Engineer: The target is a YokU family protein from Neobacillus, possibly a single domain of it: MKIECEWCNSINVEQITDSVFWELPDGLRAIEIAKTPTYCCRDCDMIYQSEVIVKEIENHLYLIDCKQIGKVIAFEELMKIQKLLKKNYFDFSS

The starting design is an 82-residue minibinder: GINYYKIREIAESILEELLKAIEKSSKEELEKAKKKIFEMAKEYRKLIREKKGIEEPFIIQLIFRVLKKLFDRVKELLKERQ

Predicted structure:
Amino acid sequence: MKIECEWCNSINVEQITDSVFWELPDGLRAIEIAKTPTYCCRDCDMIYQSEVIVKEIENHLYLIDCKQIGKVIAFEELMKIQKLLKKNYFDFSS
Amino acid sequence: GINYYKIREIAESILEELLKAIEKSSKEELEKAKKKIFEMAKEYRKLIREKKGIEEPFIIQLIFRVLKKLFDRVKELLKERQ
Repeated sequence: MKIECEWCNSINVEQITDSVFWELPDGLRAIEIAKTPTYCCRDCDMIYQSEVIVKEIENHLYLIDCKQIGKVIAFEELMKIQKLLKKNYFDFSS
Repeated sequence: GINYYKIREIAESILEELLKAIEKSSKEELEKAKKKIFEMAKEYRKLIREKKGIEEPFIIQLIFRVLKKLFDRVKELLKERQ
């Protein structure tokens, strides 16, 4: 399974980590997600997070209780936060 | 305070208008747009990585995500018109 650059389709892609900055779903703040899986293309020099990772962050943030997240969280720690059950997510007055 | 949700909504609205505009573009215009979007995306990526003087780095990151979505649509349109 070869990873292709999402910008130029080169197979000369290296995995690194980098920080991304992301707005929380509640609209009150943004966080830094450190050590996020990141690709660096050796041919076109673009540095980016794959669409898989971008979607994973978006979906996960929507499904967890973000109140406990500080200004900075590592990607691995963010993904370990337990997802809310549908009942818990929509039942705020119980 | 900053309304992060509203900033995202504005960015999505701008993206929607840009997507409509490229639907009407010629193949030559799309090729030029592809190159320009790529160069802009590289500049924004460089700004994020340097982190110098950025008060709201999430805004720069959001712009990069917008440029990627636009880039992908341009590639798709060019493929369809071959």

Where do they meet?

Analyst: All structures and outcomes here are computed rather than measured, so any verdict on binding is a prediction from a modeled interface. The site spans the target's strand from Val20 to Glu23, the following loop and Ala30, and a patch around Trp7, Cys44, Met46 and Tyr48. The binder's first helix meets that loop, while its second and third helices gather around the target's Phe21 and Trp7.

Engineer: The first trial is N3M+F71L, in the binder's opening loop and third helix. How does it fare?

Analyst: It scores below the starting design, which remains the incumbent. Binder Asn3 only grazes target Gly27, and methionine finds no lasting partner. Leu71 still rests against target Trp7, as Phe71 does, while binder Tyr5 loses target Pro25. Leucine may cover the indole ring less well than an aromatic side chain, but the two swaps cannot be separated.

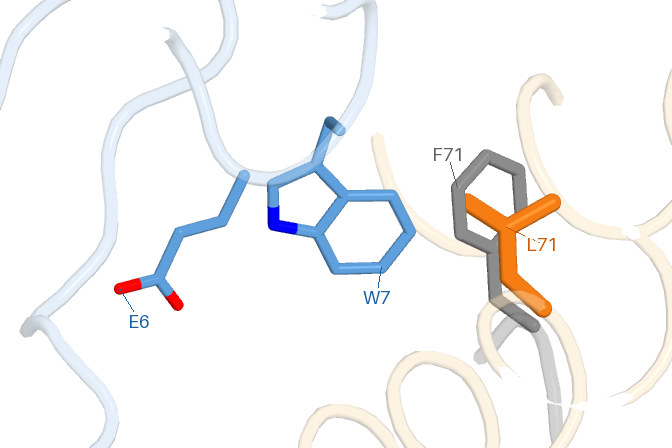
F71L beside target Glu6 and Trp7, with the old side chain in gray, the new one in orange and target residues in blue. Throughout, dashed lines are the polar contacts of just the one model drawn; some don't hold up in repeat predictions, and the text doesn't count them.

Engineer: What about F58W, near the start of the third helix?

Analyst: It scores level with the incumbent and is not kept. Binder Phe58 lies against the target's Phe21, Glu23 and Ala30, and tryptophan adds Trp22. Elsewhere, binder Tyr4 loses its backbone hydrogen bond to target Gly27, and binder Ile48 leaves Phe21. The larger ring reaches further for no net gain.

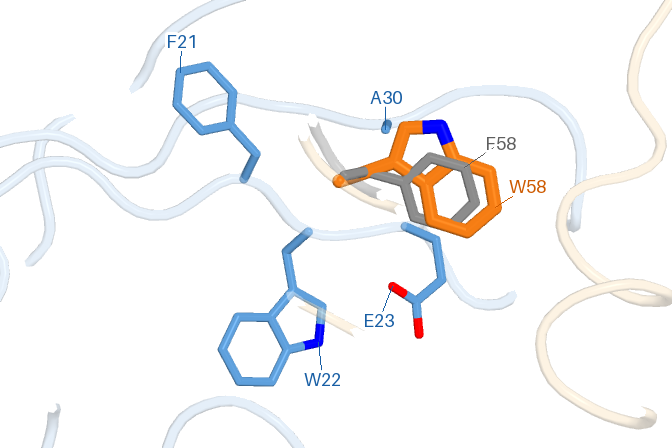
F58W with target Phe21, Trp22, Glu23 and Ala30.

Engineer: And F71R on its own?

Analyst: The predicted effect is strongly negative. Arginine still touches target Trp7 and adds a salt bridge and a backbone hydrogen bond with target Glu6, while binder Lys68 stops packing against that glutamate. The new polar contacts look attractive, but I infer that they cannot replace a nonpolar ring beside the tryptophan.

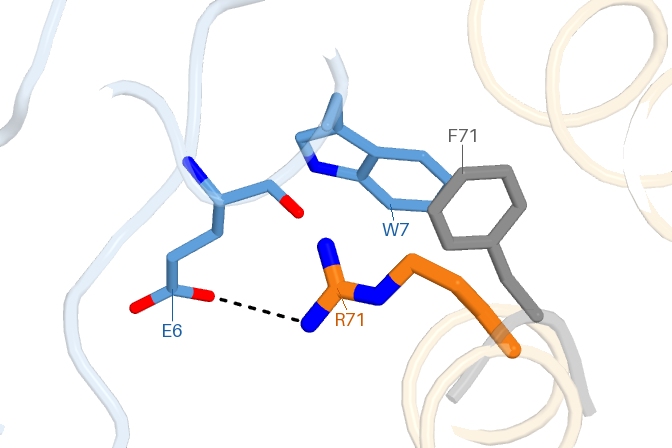
F71R next to target Glu6 and Trp7.

Engineer: What happens with F58L+K68T, both in the third helix?

Analyst: The calculation has no real preference, so the incumbent stays. Leu58 keeps the target's Phe21 and Glu23, trading Ala30 for Trp22. Thr68 holds on to target Trp7 but lacks the lysine's salt bridge to Glu6. In this pairing, neither that bridge nor the ring at binder position 58 appears essential.

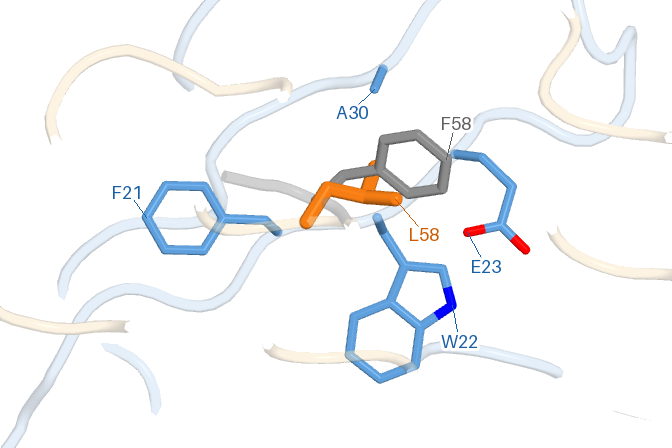
F58L among target Phe21, Trp22, Glu23 and Ala30.

Engineer: How does R65Y do, midway along the same helix?

Analyst: Its predicted effect is neutral. Binder Arg65 lies against target Trp22 and pairs with Glu23. Tyrosine gives up the charge pair, keeps Trp22 and reaches target Val54. The added nonpolar contact may roughly offset the lost salt bridge.

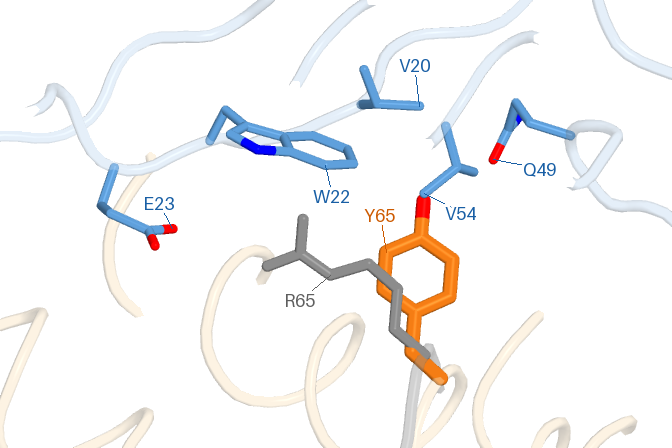
R65Y with target Val20, Trp22, Glu23, Gln49 and Val54.

Engineer: Suppose the swap is F58K.

Analyst: It scores about even with the incumbent. Lysine touches the target's Phe21 and Ala30, presumably through its hydrocarbon stem, but forms no salt bridge with Glu23. Binder Arg8 also loses its bridge to Glu23 and bonds to the backbone of target Leu24 and Pro25. Position 58 seems to tolerate quite different chemistries.

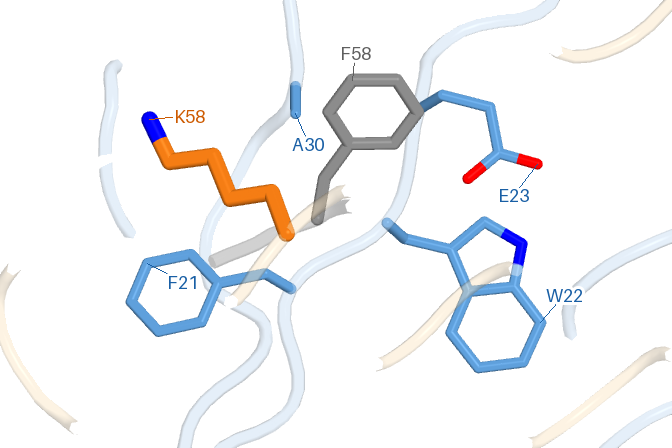
F58K facing target Phe21, Trp22, Glu23 and Ala30.

Engineer: What does K75M do, toward the end of the third helix?

Analyst: The prediction is essentially unchanged. Binder Lys75 donates a hydrogen bond to the backbone of target Glu6, which methionine's side chain cannot do, and Met75 has no stable contact. Further away, binder Ile54 settles onto the target's Ala30, Ile31 and Glu32. Either the bond is worth little or that packing compensates.

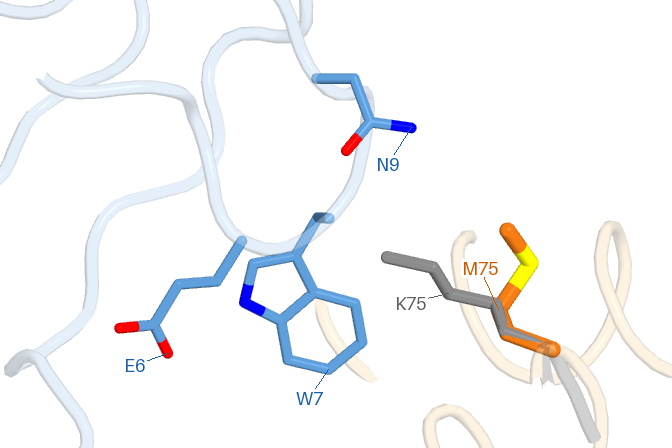
K75M near target Glu6, Trp7 and Asn9.

Engineer: How about F38M+F71R, spanning the second and third helices?

Analyst: That pair is heavily disfavored by the calculation. Binder Phe38 spans the target's Trp7, Cys44 and Met46, whereas methionine retains only Trp7. Arg71 again makes its polar contacts with target Glu6. Since F71R alone carries a large penalty, this trial cannot tell us what F38M costs.

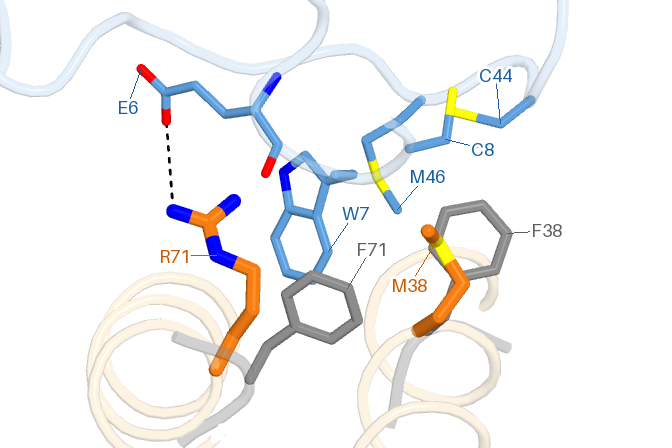
F38M+F71R around target Glu6, Trp7, Cys8, Cys44 and Met46.

Engineer: What comes of Q61N, in the third helix?

Analyst: It ties with the incumbent, which stays. The shorter amide loses target Val20 but preserves both the packing against Phe21 and the hydrogen bond to its backbone. Reaching Val20 therefore looks optional.

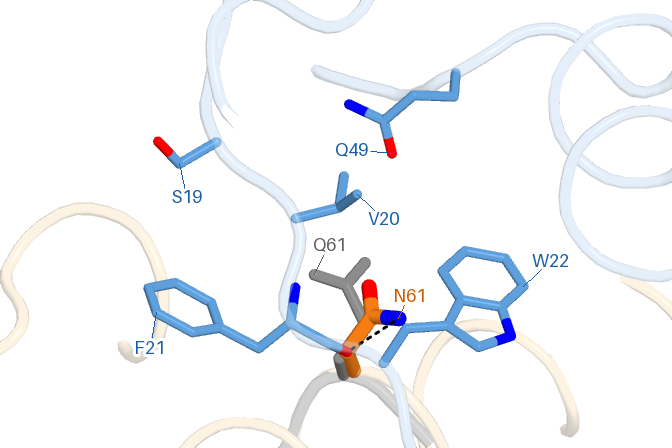
Q61N alongside target Ser19, Val20, Phe21, Trp22 and Gln49.

Engineer: And K75L?

Analyst: The predicted effect is negligible. Like methionine, leucine drops the hydrogen bond to target Glu6 and finds no regular partner, while binder Ile54 again picks up the target's Ala30 and Ile31. A greasy side chain at 75 seems to have nothing to grip.

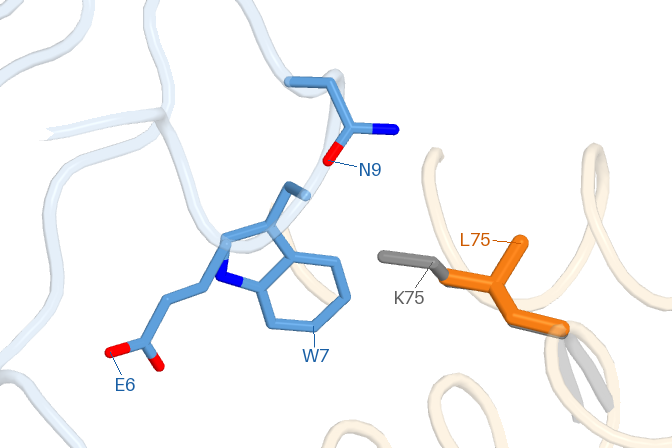
K75L near target Glu6, Trp7 and Asn9.

Engineer: What is the outcome of F58G?

Analyst: It is favored by the calculation and becomes the incumbent. Glycine only brushes the target's Phe21 and Ala30, contact with Glu23 disappears, and binder Tyr4 loses target Leu28. These losses do not explain the gain. Tryptophan, lysine and leucine, the last in a pair, all leave the prediction level, so perhaps any sizable side chain here keeps the helix from seating closely. That might outweigh glycine's usual cost to helix stability.

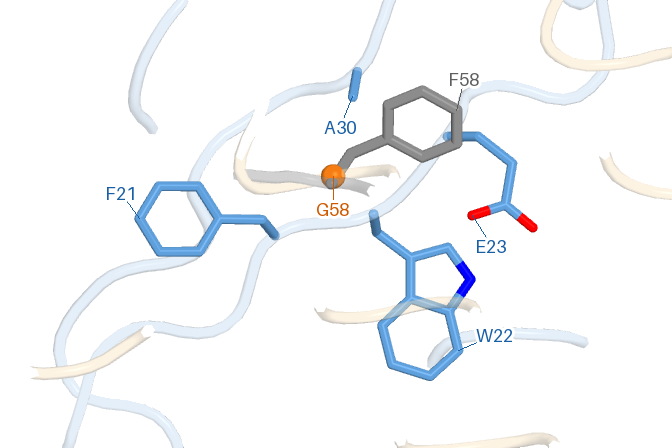
F58G opposite target Phe21, Trp22, Glu23 and Ala30.

Engineer: With Gly58 in place, how does P57K+Q61D compare?

Analyst: It scores above the incumbent, and both swaps are carried forward. Lys57 leans on target Phe21 as the proline does. Asp61 loses Val20 but keeps the packing and backbone hydrogen bond at Phe21, much like asparagine. Binder Ile54 gains the target's Phe21 and Ala30, while binder Arg49 lets go of Asp18 and Ile47.

Lysine and aspartate four residues apart could stabilize the helix, and removing proline may let its first turn adjust. Both ideas are inferences, and neither swap can take the credit alone.

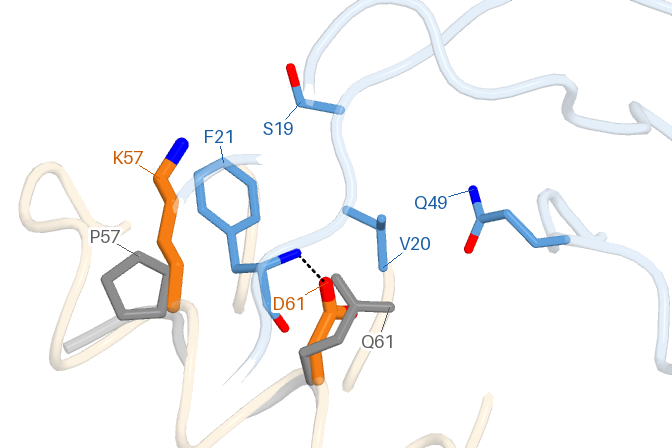
P57K+Q61D with target Ser19, Val20, Phe21 and Gln49.

Engineer: What does the calculation make of L62Y+K68L, in that same helix?

Analyst: The predicted effect is negative, so neither is kept. Tyr62 sits against target Glu23 just as leucine does. Leu68 still touches the target's Glu6 and Trp7 but forms no salt bridge, and binder Asp72 now lies near Glu6, like charge against like. That repulsion may hurt. Still, the earlier K68T pair loses the same bridge without penalty, and the bulkier tyrosine could be responsible.

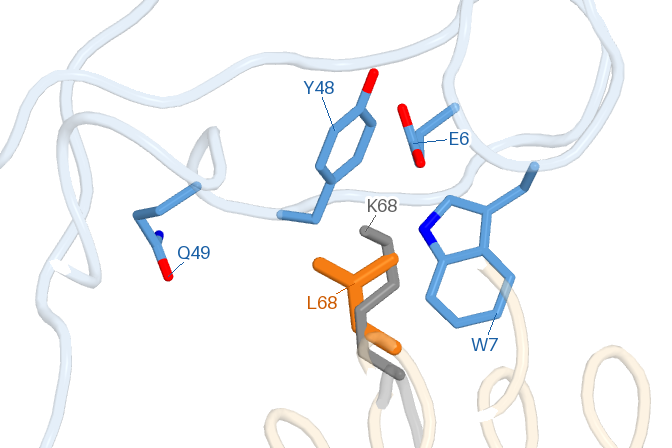
K68L beside target Glu6, Trp7, Tyr48 and Gln49.

Engineer: And Y4F+F64R, in the first and third helices?

Analyst: It scores on a par with the incumbent and is set aside. Phe4 preserves the tyrosine's contacts with the target's Glu23, Gly27, Arg29 and Ala30, including the backbone bond to Gly27, so the hydroxyl seems dispensable. Arg64 abandons the phenylalanine's packing on target Trp7, Met46 and Tyr48 and bonds to the backbone of Ile47, a bond that binder Arg45 loses. The contacts leave it unclear why shedding that packing carries no net cost.

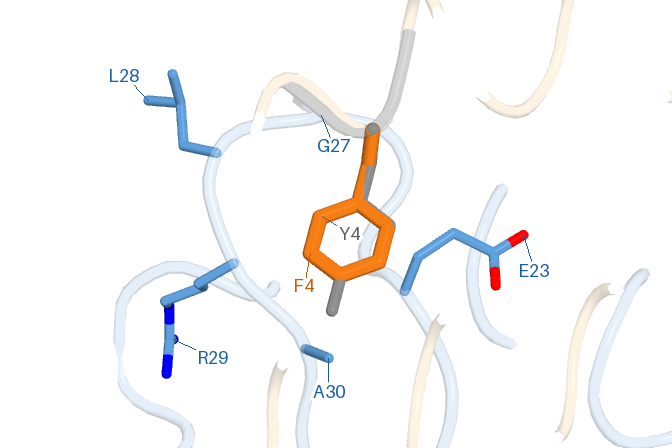
Y4F against target Glu23, Gly27, Leu28, Arg29 and Ala30.

Engineer: Where does R65Y+K75E land?

Analyst: It scores below the incumbent. By now binder Arg65 bonds to the backbone of target Phe21, besides engaging Trp22 and Glu23. Tyrosine exchanges all of this for target Gln49 and Val54. Glu75 loses the lysine's hydrogen bonds to target Glu6 and Asn9 and brings negative charge toward an acidic residue.

R65Y is neutral in the starting design, as are uncharged swaps at 75, which casts suspicion on the glutamate. But Arg65 does more in this incumbent, so either swap could matter.

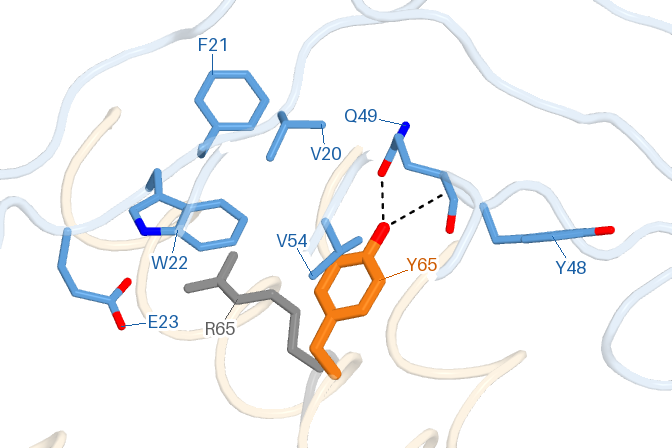
R65Y with target Val20, Phe21, Trp22, Glu23, Tyr48, Gln49 and Val54.

Engineer: How does K42N fare, in the second helix?

Analyst: It makes no appreciable difference to the prediction. Binder Lys42 bonds to the backbone of target Cys44 and lies along Met46, while the shorter asparagine scarcely reaches Met46. Those contacts apparently contribute little.

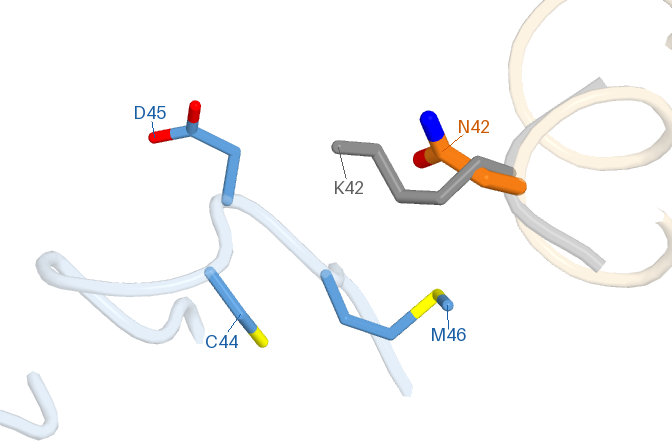
K42N near target Cys44, Asp45 and Met46.

Engineer: And R45M, a turn further along?

Analyst: It is neither favored nor disfavored. Methionine keeps the arginine's packing on the target's Met46 and Ile47 but loses the hydrogen bond to the Ile47 backbone. Binder Lys42 gains a salt bridge to target Asp45, which may compensate. A long side chain seems adequate here, charged or not.

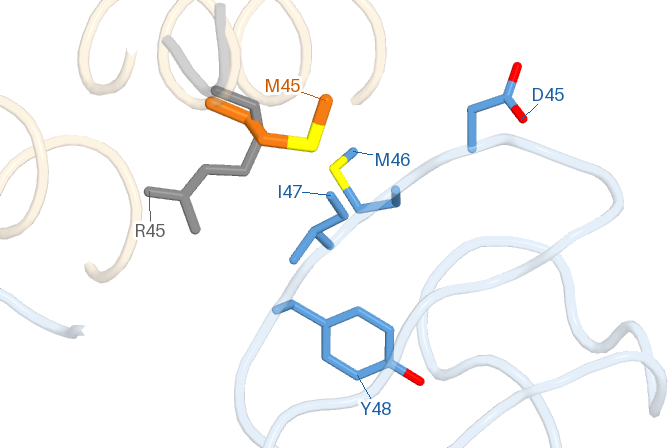
R45M beside target Asp45, Met46, Ile47 and Tyr48.

Engineer: What about F71W?

Analyst: It scores about the same as the incumbent, so Phe71 stays. Tryptophan maintains the packing against target Trp7 and adds hydrogen bonds to the backbone of Glu6 and Trp7, without net benefit. Set beside leucine and arginine, this suggests that an aromatic face matters more here than extra polar contacts.

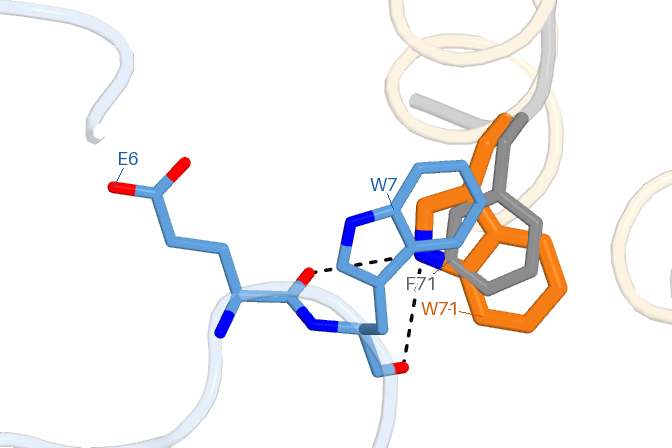
F71W next to target Glu6 and Trp7.

Engineer: Which design comes out best overall?

Analyst: The one carrying P57K+F58G+Q61D, which scores far above the start and has a confidently predicted interface: GINYYKIREIAESILEELLKAIEKSSKEELEKAKKKIFEMAKEYRKLIREKKGIEEKGIIDLIFRVLKKLFDRVKELLKERQ

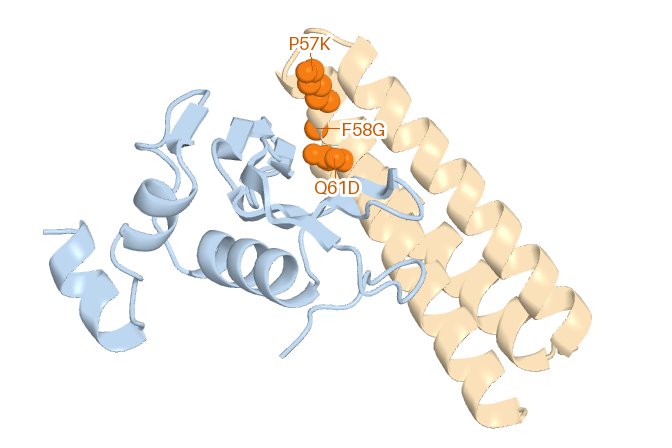
The whole final complex, with the target in pale blue, the binder in pale orange and side chains that differ from the start as orange spheres.

Engineer: So what does this target want from a binder?

Analyst: The predictions favor an aromatic side chain at binder position 71 against target Trp7, with the binder's Phe38, Ala41, Phe64 and Lys68 completing that patch. Opposite target Phe21 and Ala30, they favor glycine at 58, accompanied by Lys57 and Asp61 as a pair, with Ile54 packing nearby and position 61 bonding to the Phe21 backbone. In the best model, a ring at binder position 4 covers the target's loop around Gly27, while binder Arg8 and Arg65 pair with target Glu23.

Binder positions 42 and 45 tolerate the swaps tried, and 75 accepts uncharged residues. The clearest thing to avoid is arginine at 71. Leucine at 71, tyrosine at 62, leucine at 68, tyrosine at 65 and glutamate at 75 merit caution, though each is disfavored only within a pair. Added contacts are no guarantee against this target: the predictions prefer room near its Phe21 and aromatic cover on its Trp7.